This site asks a binder to meet two kinds of chemistry at once. The target, an anti-sigma factor antagonist from Sphaerisporangium, presents a mostly helical surface where hydrophobic side chains lie among serines and arginines. A binder must cover the greasy parts without stranding polar groups. All structures here are computed, and the binding changes reflect a model's judgment of each variant's interface, not measurements.

The target sequence: MGHSLHRPAEKLLGGKGCTSMPASQHGPHVEIRVERLEHCTVLRVLGELDFQGTPMFYAHIDGAWASDQGGPRLVIDLHEMRFCDSAGLGALVYAFNQVTSAKGRLLLAAVPVHLRRRMRISGLERHLESRETVEQAVNELCEP

The starting design: SSLSARVAEDERELEALKKVAKILKKMLKAAGGNDPILIRILKDFERNAEKFERRIRRMRAQQ

Co-folded model of the target and the binder:
Amino acid sequence: MGHSLHRPAEKLLGGKGCTSMPASQHGPHVEIRVERLEHCTVLRVLGELDFQGTPMFYAHIDGAWASDQGGPRLVIDLHEMRFCDSAGLGALVYAFNQVTSAKGRLLLAAVPVHLRRRMRISGLERHLESRETVEQAVNELCEP
Amino acid sequence: SSLSARVAEDERELEALKKVAKILKKMLKAAGGNDPILIRILKDFERNAEKFERRIRRMRAQQ
């Protein structure tokens, strides 16, 4: 499945990379919390996944399986995500592509209704599977 | 007027789809242009954007 997916997110951000501060002095309004379980990882997105917040998200995605050998199992919990624009949706596709290319599996959990609608009209629902609750996604993906 | 508001809303959604497609194209280019997963996703975005454009055009023809 190609070696191209091992490239750092810097290329995807047009040279700005994940290390630069955005123009806003307040910084990104997103927090990423990582919970590593025995058979999978849960990434919880809190706040706004937009142009300012996506570099932080990319950094966590790139670091989530830097040492994995068996294909990552990842749940992205969107229960506390309050906003997601086109940059945010692109970041979710990035995560899906990285996980799938590493022969892993990704599930979204608790997708807000507005994002679910956008995923449906774009056709992304065919690729990015979701579950109504974090518990459902964890039980399916993170159990042996 | 109500139809005009719906057309404007649909145009904003279409613009959002096109912005995501641009991001996906950059990802595909960074991957060397031959990532079959990104190619399939991008094709879906482009096909659905075309369908959405046709819907907008039909709604405007009803004005």
């Amino acid at each position: 499945m190609g070696h191209s997916l091992h490239r750092p997110a810097e290329k995807l951000l047009g040279g700005k990379g994940c290390t630069s501060m955005p123009a806003s002095q307040h910084g990104p309004h997103v927090e990423i919390r990582v919970e590593r379980l025995e058979h999978c990882t849960v990434l919880r997105v809190l706040g706004e996944l937009d142009f300012q917040g996506t570099p932080m998200f990319y950094a966590h995605i790139d670091g989530a399986w830097a040492s994995d050998q068996g294909g990552p199992r990842l749940v992205i919990d969107l229960h506390e995500m309050r906003f997601c624009d086109s940059a945010g949706l692109g970041a979710l596709v990035y995560a899906f592509n990285q996980v799938t290319s590493a022969k892993g599996r990704l599930l979204l959990a608790a997708v807000p209704v507005h994002l679910r609608r956008r995923m449906r009209i774009s056709g992304l629902e065919r690729h990015l599977e979701s579950r109504e609750t974090v518990e459902q996604a964890v039980n399916e993906l993170c159990e042996p | 007027s109500s139809l005009s508001a719906r057309v404007a809303e649909d145009e904003r959604e279409l613009e959002a789809l096109k912005k995501v497609a641009k991001i996906l194209k950059k990802m595909l280019k960074a991957a060397g242009g031959n990532d079959p997963i990104l190619i399939r996703i991008l094709k879906d975005f482009e096909r659905n954007a075309e369908k959405f454009e046709r819907r907008i055009r039909r709604m405007r023809a009803q004005q």

The binder has 63 residues and meets the target with two helices and their connecting loop. Each trial alters the parent, meaning the best design so far, which is initially the starting design.

## Trial 1: A16R, L17Y, D35E, L38F

Here four substitutions are examined together. In the binder's first helix, Ala16 makes a backbone hydrogen bond to target Ser86, and Leu17 rests on target Ser122. Loop residue Asp35 and second-helix Leu38 both contact target Asn97. Predicted binding is greatly diminished.

The binder docks differently: Arg16 meets the target's Tyr58 and Asp62, Tyr17 its Phe51 and Thr54, and Phe38 its Ser122, while Glu35 only grazes the surface. The new contacts evidently fail to replace the old, though no single substitution can be blamed.

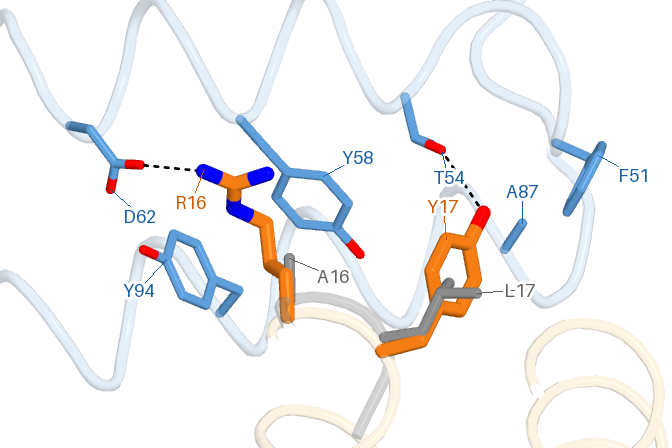
A16R and L17Y with target Phe51, Thr54, Tyr58 and Asp62; old side chains are gray, new ones orange and target residues blue. Dashes in these pictures mark polar contacts in a single prediction; the text goes by what most predictions agree on, which may be fewer bonds.

## Trial 2: L17F

An aromatic ring replaces Leu17, the binder's contact with target Ser122. The predicted binding call is a large loss. Phe17 keeps that contact and adds target Ile121, so the contacts alone do not explain the result. A rigid ring may fit less well than leucine.

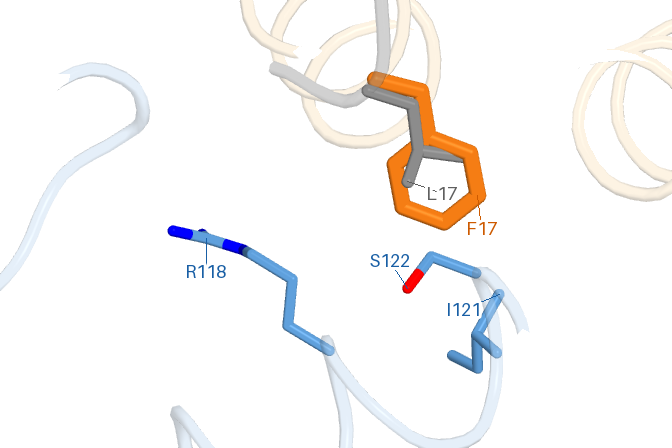
L17F with target Arg118, Ile121 and Ser122.

## Trial 3: I41H

The binder's Ile41, in the second helix, sits against target Val93, Phe96 and His127. Compared with the parent, the I41H variant is predicted to bind much more weakly. The model cannot place it reliably. A polar imidazole probably suits this largely hydrophobic patch poorly.

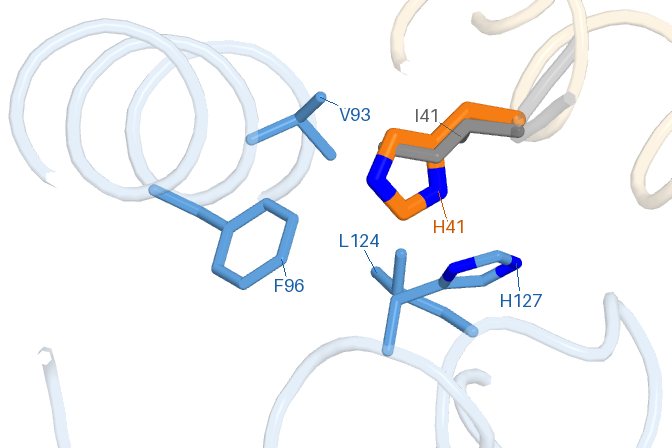
I41H with target Val93, Phe96, Leu124 and His127.

## Trial 4: L24F, M27E, A31D, F45Y

Binder Leu24 contacts target Val93, Met27 covers target Leu12, Gly90 and Tyr94, and Phe45 lies on target Ser122 and Leu124. Ala31 has no lasting partner. The variant's modelled grip is far looser than before, and its position is uncertain. Added bulk or charge beside nonpolar surface could be responsible, but the effects cannot be separated.

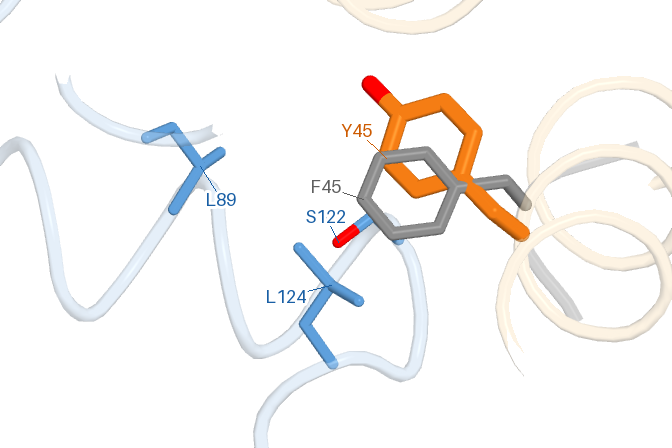
F45Y with target Leu89, Ser122 and Leu124.

## Trial 5: L17Y

Here tyrosine is examined by itself in place of binder Leu17, beside target Ser122. Computed binding is sharply diminished, and no dependable arrangement emerges. As with phenylalanine, the ring may be the obstacle. This substitution alone is damaging enough that it could account for the first trial's loss.

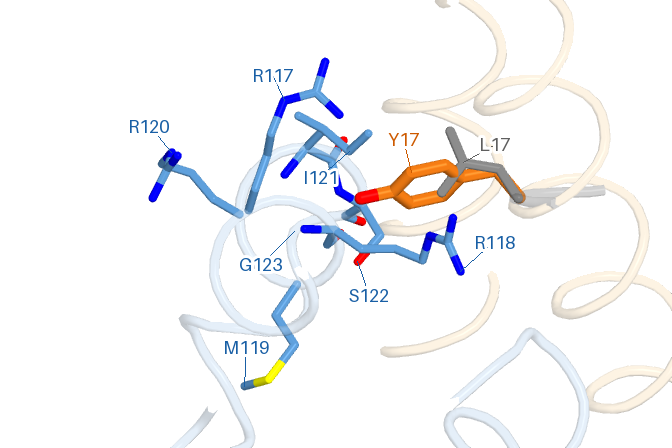
L17Y with target residues Arg117 through Gly123.

## Trial 6: L17H

Histidine offers a smaller, more polar ring where binder Leu17 touches target Ser122. The predicted call is a heavy loss, with the docking unresolved. Rings of differing polarity have now fared badly here, which suggests that shape is the problem.

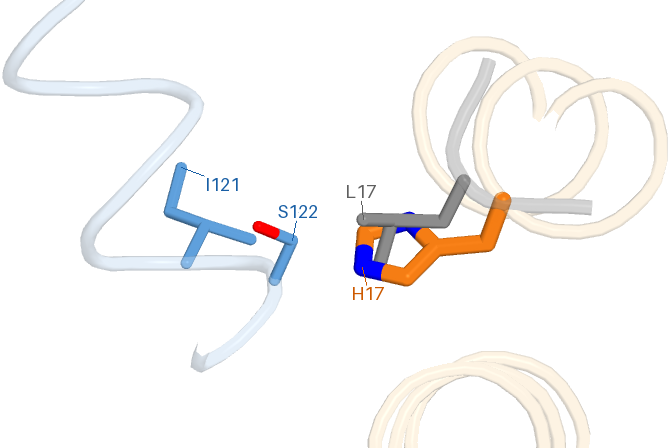
L17H with target Ile121 and Ser122.

## Trial 7: L17A, I23L, K26S, A30R

All four substitutions lie in the binder's first helix. Leu17 contacts target Ser122, while the others only brush the target: Ile23 at Ser86, Ala87 and Gly90, Lys26 at Leu12, and Ala30 at Arg7. Against the parent, the variant is expected to bind far more weakly, and it finds no clear placement. Alanine may leave a gap at position 17, although the other substitutions could contribute.

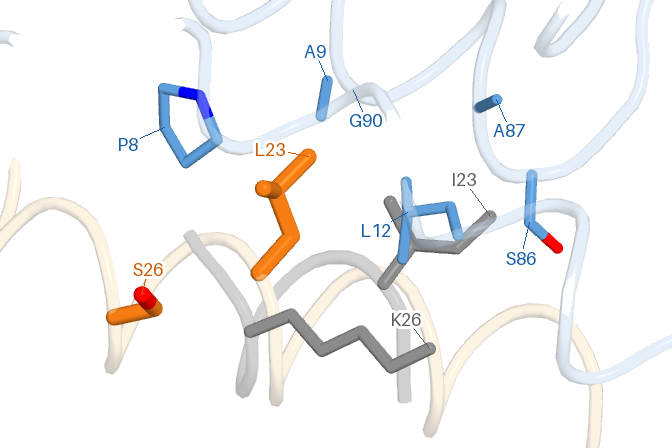
I23L and K26S with target Leu12, Ser86, Ala87 and Gly90.

## Trial 8: K26Q

Neutral glutamine replaces binder Lys26, which lightly brushes target Leu12. The variant's predicted grip is tighter than before, and K26Q is carried forward in the new parent.

Gln26 has no persistent target contact, so the effect seems indirect. Binder Asp10 gains a salt bridge to target Arg117, though binder Arg55 also approaches that like charge. Binder Asp44 loses its salt bridge to target Arg126, and binder Asn48 its hydrogen bond to the target's Ser122 backbone. Removing a positive charge may help near an arginine-rich site, but these mixed changes give no clear explanation.

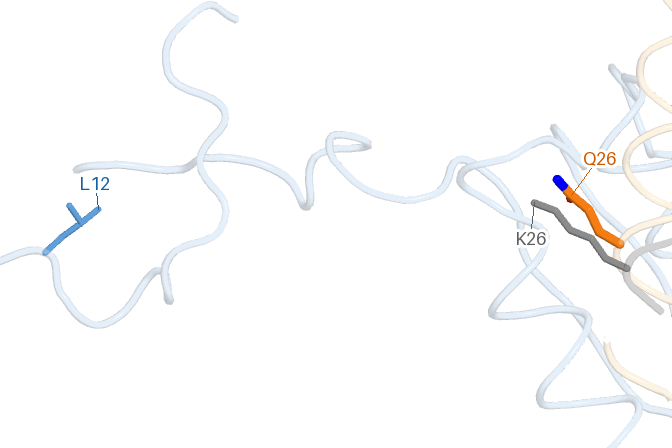
K26Q with target Leu12.

## Trial 9: E13Q, M27I, I37L, L38M

Here one charged and three hydrophobic binder positions are examined. Glu13 forms a salt bridge with target Arg118, and Met27 lies on target Tyr94. Ile37 covers target Phe96, Asn97 and Thr100, with Leu38 also on Asn97. Predicted binding is strongly diminished, leaving no trustworthy geometry. Glutamine cannot form the salt bridge, a plausible cost, but the reshaped hydrophobic residues may matter too.

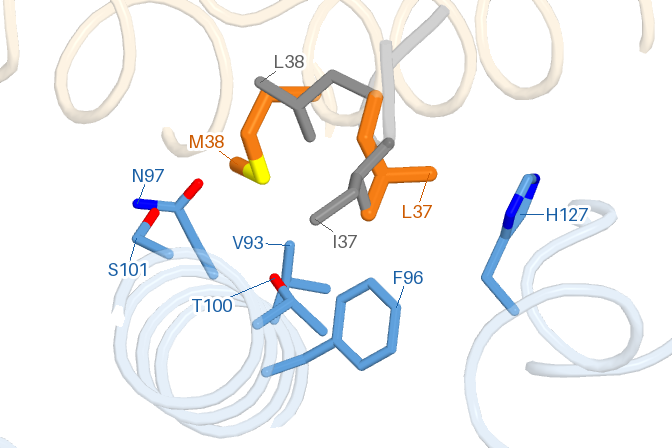
I37L and L38M with target Val93, Phe96, Asn97 and Thr100.

## Trial 10: I41Y

Tyrosine replaces binder Ile41 against target Val93, Phe96 and His127. The computed call is a large loss, and the complex is poorly defined. Together with the histidine result, this suggests a space that favors a compact aliphatic group over a polar ring.

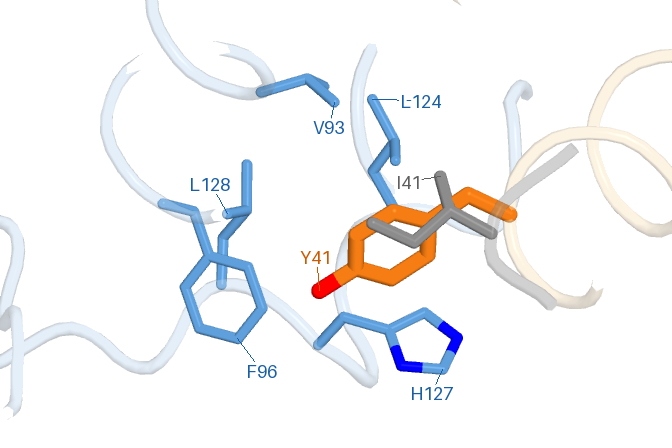
I41Y with target Val93, Phe96, Leu124 and His127.

## Trial 11: I23V, L24V, D35K, D44L

In the parent, Ile23 touches target Ser86 and Leu24 touches target Val93. The binder's Asp35 and Asp44 hydrogen-bond to target Asn97 and His127, respectively. The variant is predicted to bind much more weakly than the parent, with no settled docking. It shortens hydrophobic side chains and removes hydrogen-bond acceptors, and either could be costly.

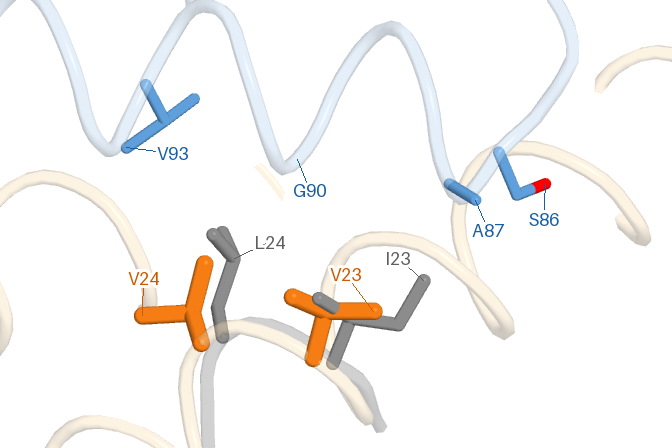
I23V and L24V with target Ser86, Ala87, Gly90 and Val93.

## Trial 12: I37M

Flexible methionine replaces binder Ile37, which spans target Phe96, Asn97 and Thr100 near the start of the second helix. The modelled grip is looser than before.

Met37 retains only Phe96. Elsewhere, target Arg117 trades binder Asp10 for Glu13, and binder Asp44 regains target Arg126. These shifts apparently do not make up for the broader coverage that branched isoleucine provides.

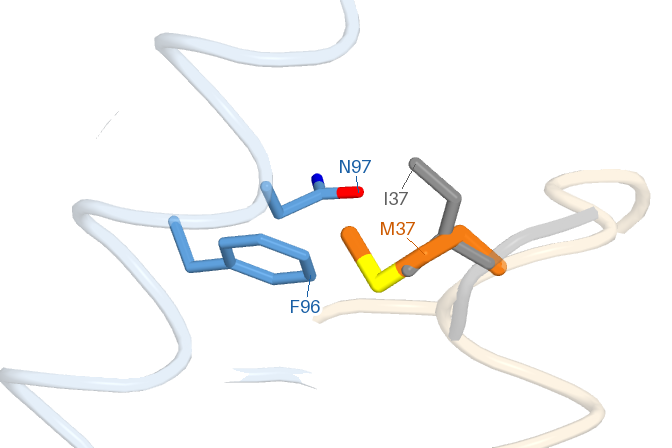
I37M with target Phe96 and Asn97.

## Trial 13: N48I

Here isoleucine is examined in place of binder Asn48, a second-helix residue resting on target Ser122. Predicted binding is severely diminished, and the model is unsure where the binder belongs. A branched hydrocarbon may crowd this spot or cover polar groups that it cannot hydrogen-bond to.

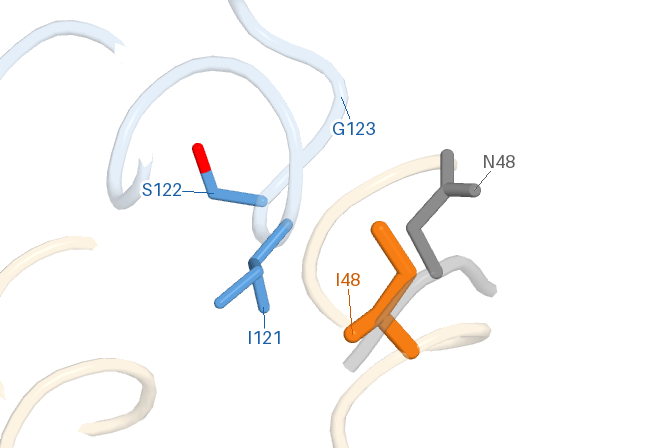
N48I with target Ile121, Ser122 and Gly123.

## Trial 14: D44K

This substitution reverses the charge of binder Asp44, the hydrogen-bond partner of target His127. The predicted call is a major loss, without a credible placement. Lysine gives up the accepting carboxylate and probably brings a positive charge close to target Arg126.

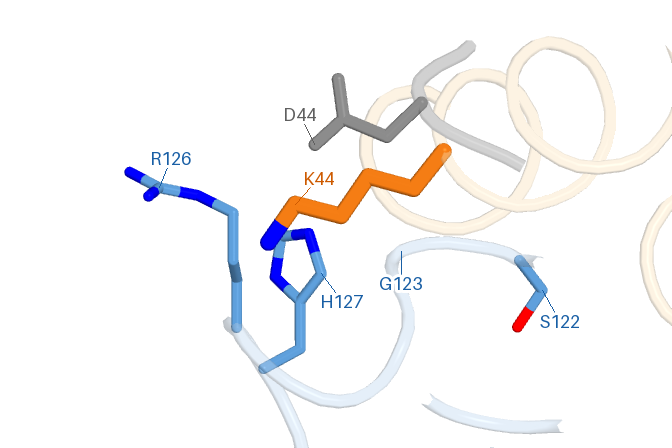
D44K with target Arg126 and His127.

## Trial 15: L17A, V20I, I37F, N48F

In the current parent, Leu17 lies on target Arg118 and Val20 on target Ser86 and Leu89. Binder Ile37 covers target Phe96, Asn97 and Thr100, and binder Asn48 meets target Ser122. Relative to the parent, the variant is computed to bind far more weakly, and its orientation is doubtful. One side chain shrinks while three grow, plausibly spoiling the fit, but no individual cause is isolated.

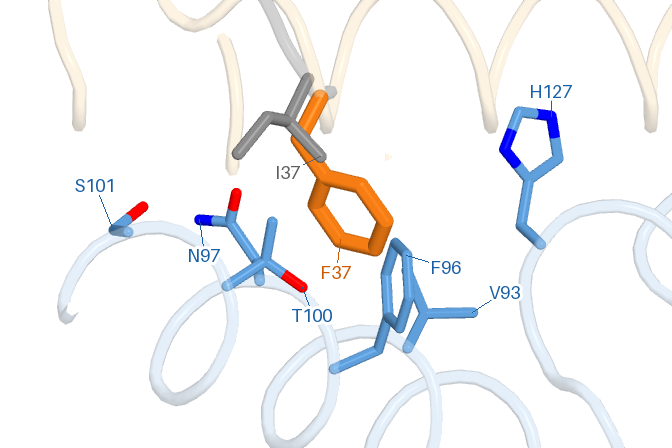
I37F with target Phe96, Asn97, Thr100 and Ser101.

## Trial 16: I37K

Lysine puts a charge where binder Ile37 meets target Phe96, Asn97 and Thr100. The predicted grip is much looser than before.

Lys37 touches only Thr100, and a restored hydrogen bond from binder Asn48 to the target's Ser122 backbone does not rescue the variant. Both unbranched replacements cover less of the patch. Lysine may fare worse than methionine because it also abandons Phe96.

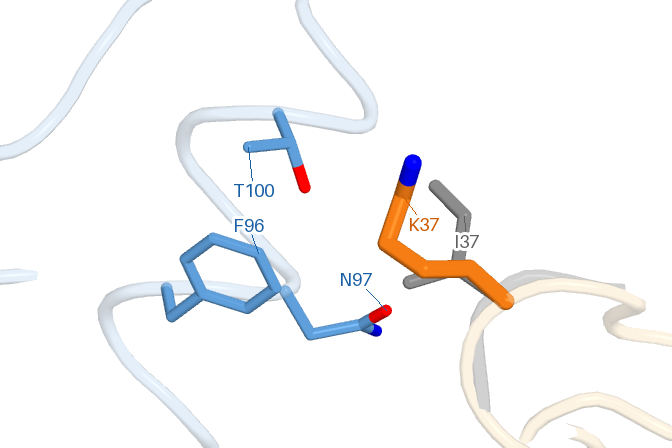
I37K with target Phe96, Asn97 and Thr100.

## Trial 17: F45D

Here aspartate is examined in place of binder Phe45, which lies on target Ser122 and Leu124. Expected binding is greatly diminished, and no reliable complex results. Losing the ring likely leaves a void, while burying a carboxylate beside leucine would be costly.

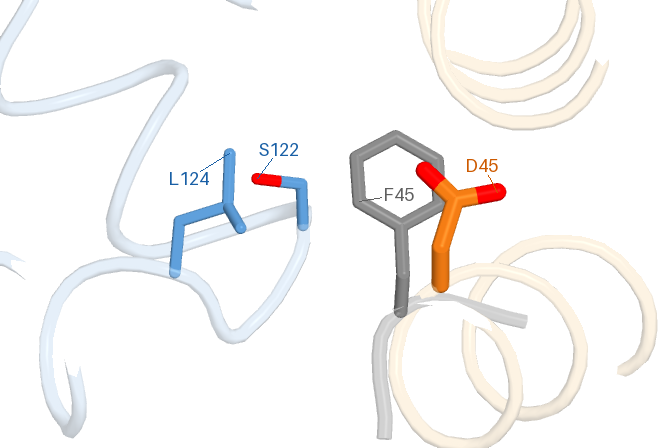
F45D with target Ser122 and Leu124.

## Trial 18: E13R

Arginine replaces binder Glu13, the first-helix salt-bridge partner of target Arg118. The predicted call is a steep loss, with the binder's location uncertain. Attraction probably becomes repulsion, since the target presents both Arg117 and Arg118 here.

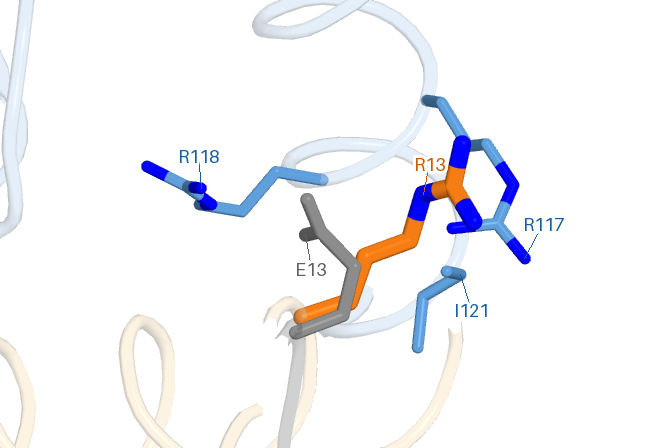
E13R with target Arg117, Arg118 and Ile121.

## Trial 19: E13D, M27Q, I41V, F45H

Binder Glu13 pairs with target Arg118, and Met27 rests on target Tyr94. In the second helix, Ile41 contacts target Val93, Phe96 and His127, and Phe45 contacts target Ser122 and Leu124. Compared with the parent, the variant is predicted to bind more tightly, and all four substitutions are kept.

Asp13 forms salt bridges with both Arg117 and Arg118 and touches target Ile121. Gln27 keeps Tyr94 and hydrogen-bonds to the backbone of target Gly90. Val41 holds Phe96 and His127, while His45 gives up Leu124 but hydrogen-bonds to the Ser122 backbone. Binder Leu17 shifts from Arg118 onto Ile121 and Ser122.

The added polar contacts plausibly explain the gain, although no substitution can be credited alone. Unlike aspartate, histidine at position 45 preserves a ring and can donate a hydrogen bond.

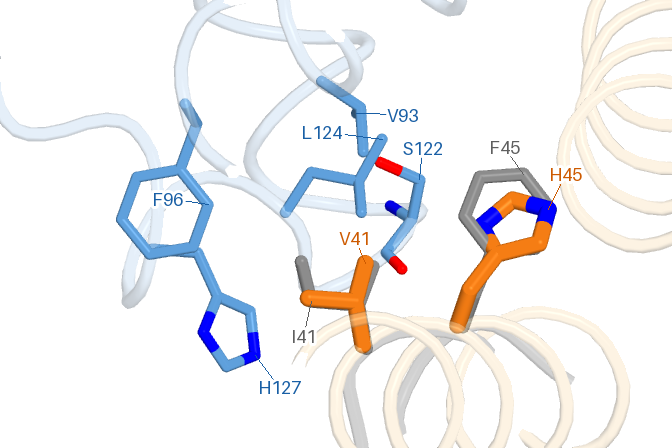
I41V and F45H with target Val93, Phe96, Ser122, Leu124 and His127.

## What this target wants

The best design overall combines E13D, K26Q, M27Q, I41V and F45H. It is predicted to bind far better than the start, with a confidently modelled interface.

Its sequence: SSLSARVAEDERDLEALKKVAKILKQQLKAAGGNDPILIRVLKDHERNAEKFERRIRRMRAQQ

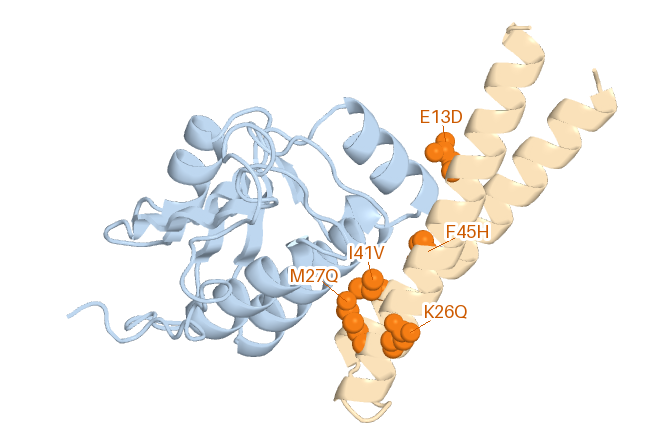
The whole final complex, with the target pale blue, the binder pale orange and side chains that differ from the start as orange spheres.

The predictions favor aliphatic side chains at the binder's main packing positions: leucine at 17 against target Ile121 and Ser122, isoleucine at 37 across target Phe96 through Ser101, and valine or isoleucine at 41 against target Phe96 and His127. Binder Val20 and Leu24 cover target Leu89 and Val93, though neither is tested alone.

Around this packing, they favor matched polar groups: an acid at binder position 13 for the target's Arg117 and Arg118, aspartate at 44 for its His127, and asparagine at 48 beside its Ser122. Binder Asp35 keeps its bond to target Asn97. Gln27 and His45 reach the target backbone, but their support comes only from a combined trial. At peripheral position 26, glutamine is preferred to lysine.

The predictions argue against rings at binder position 17, polar rings at 41, long unbranched chains at 37, positive charges at 13 and 44, aspartate at 45 and isoleucine at 48.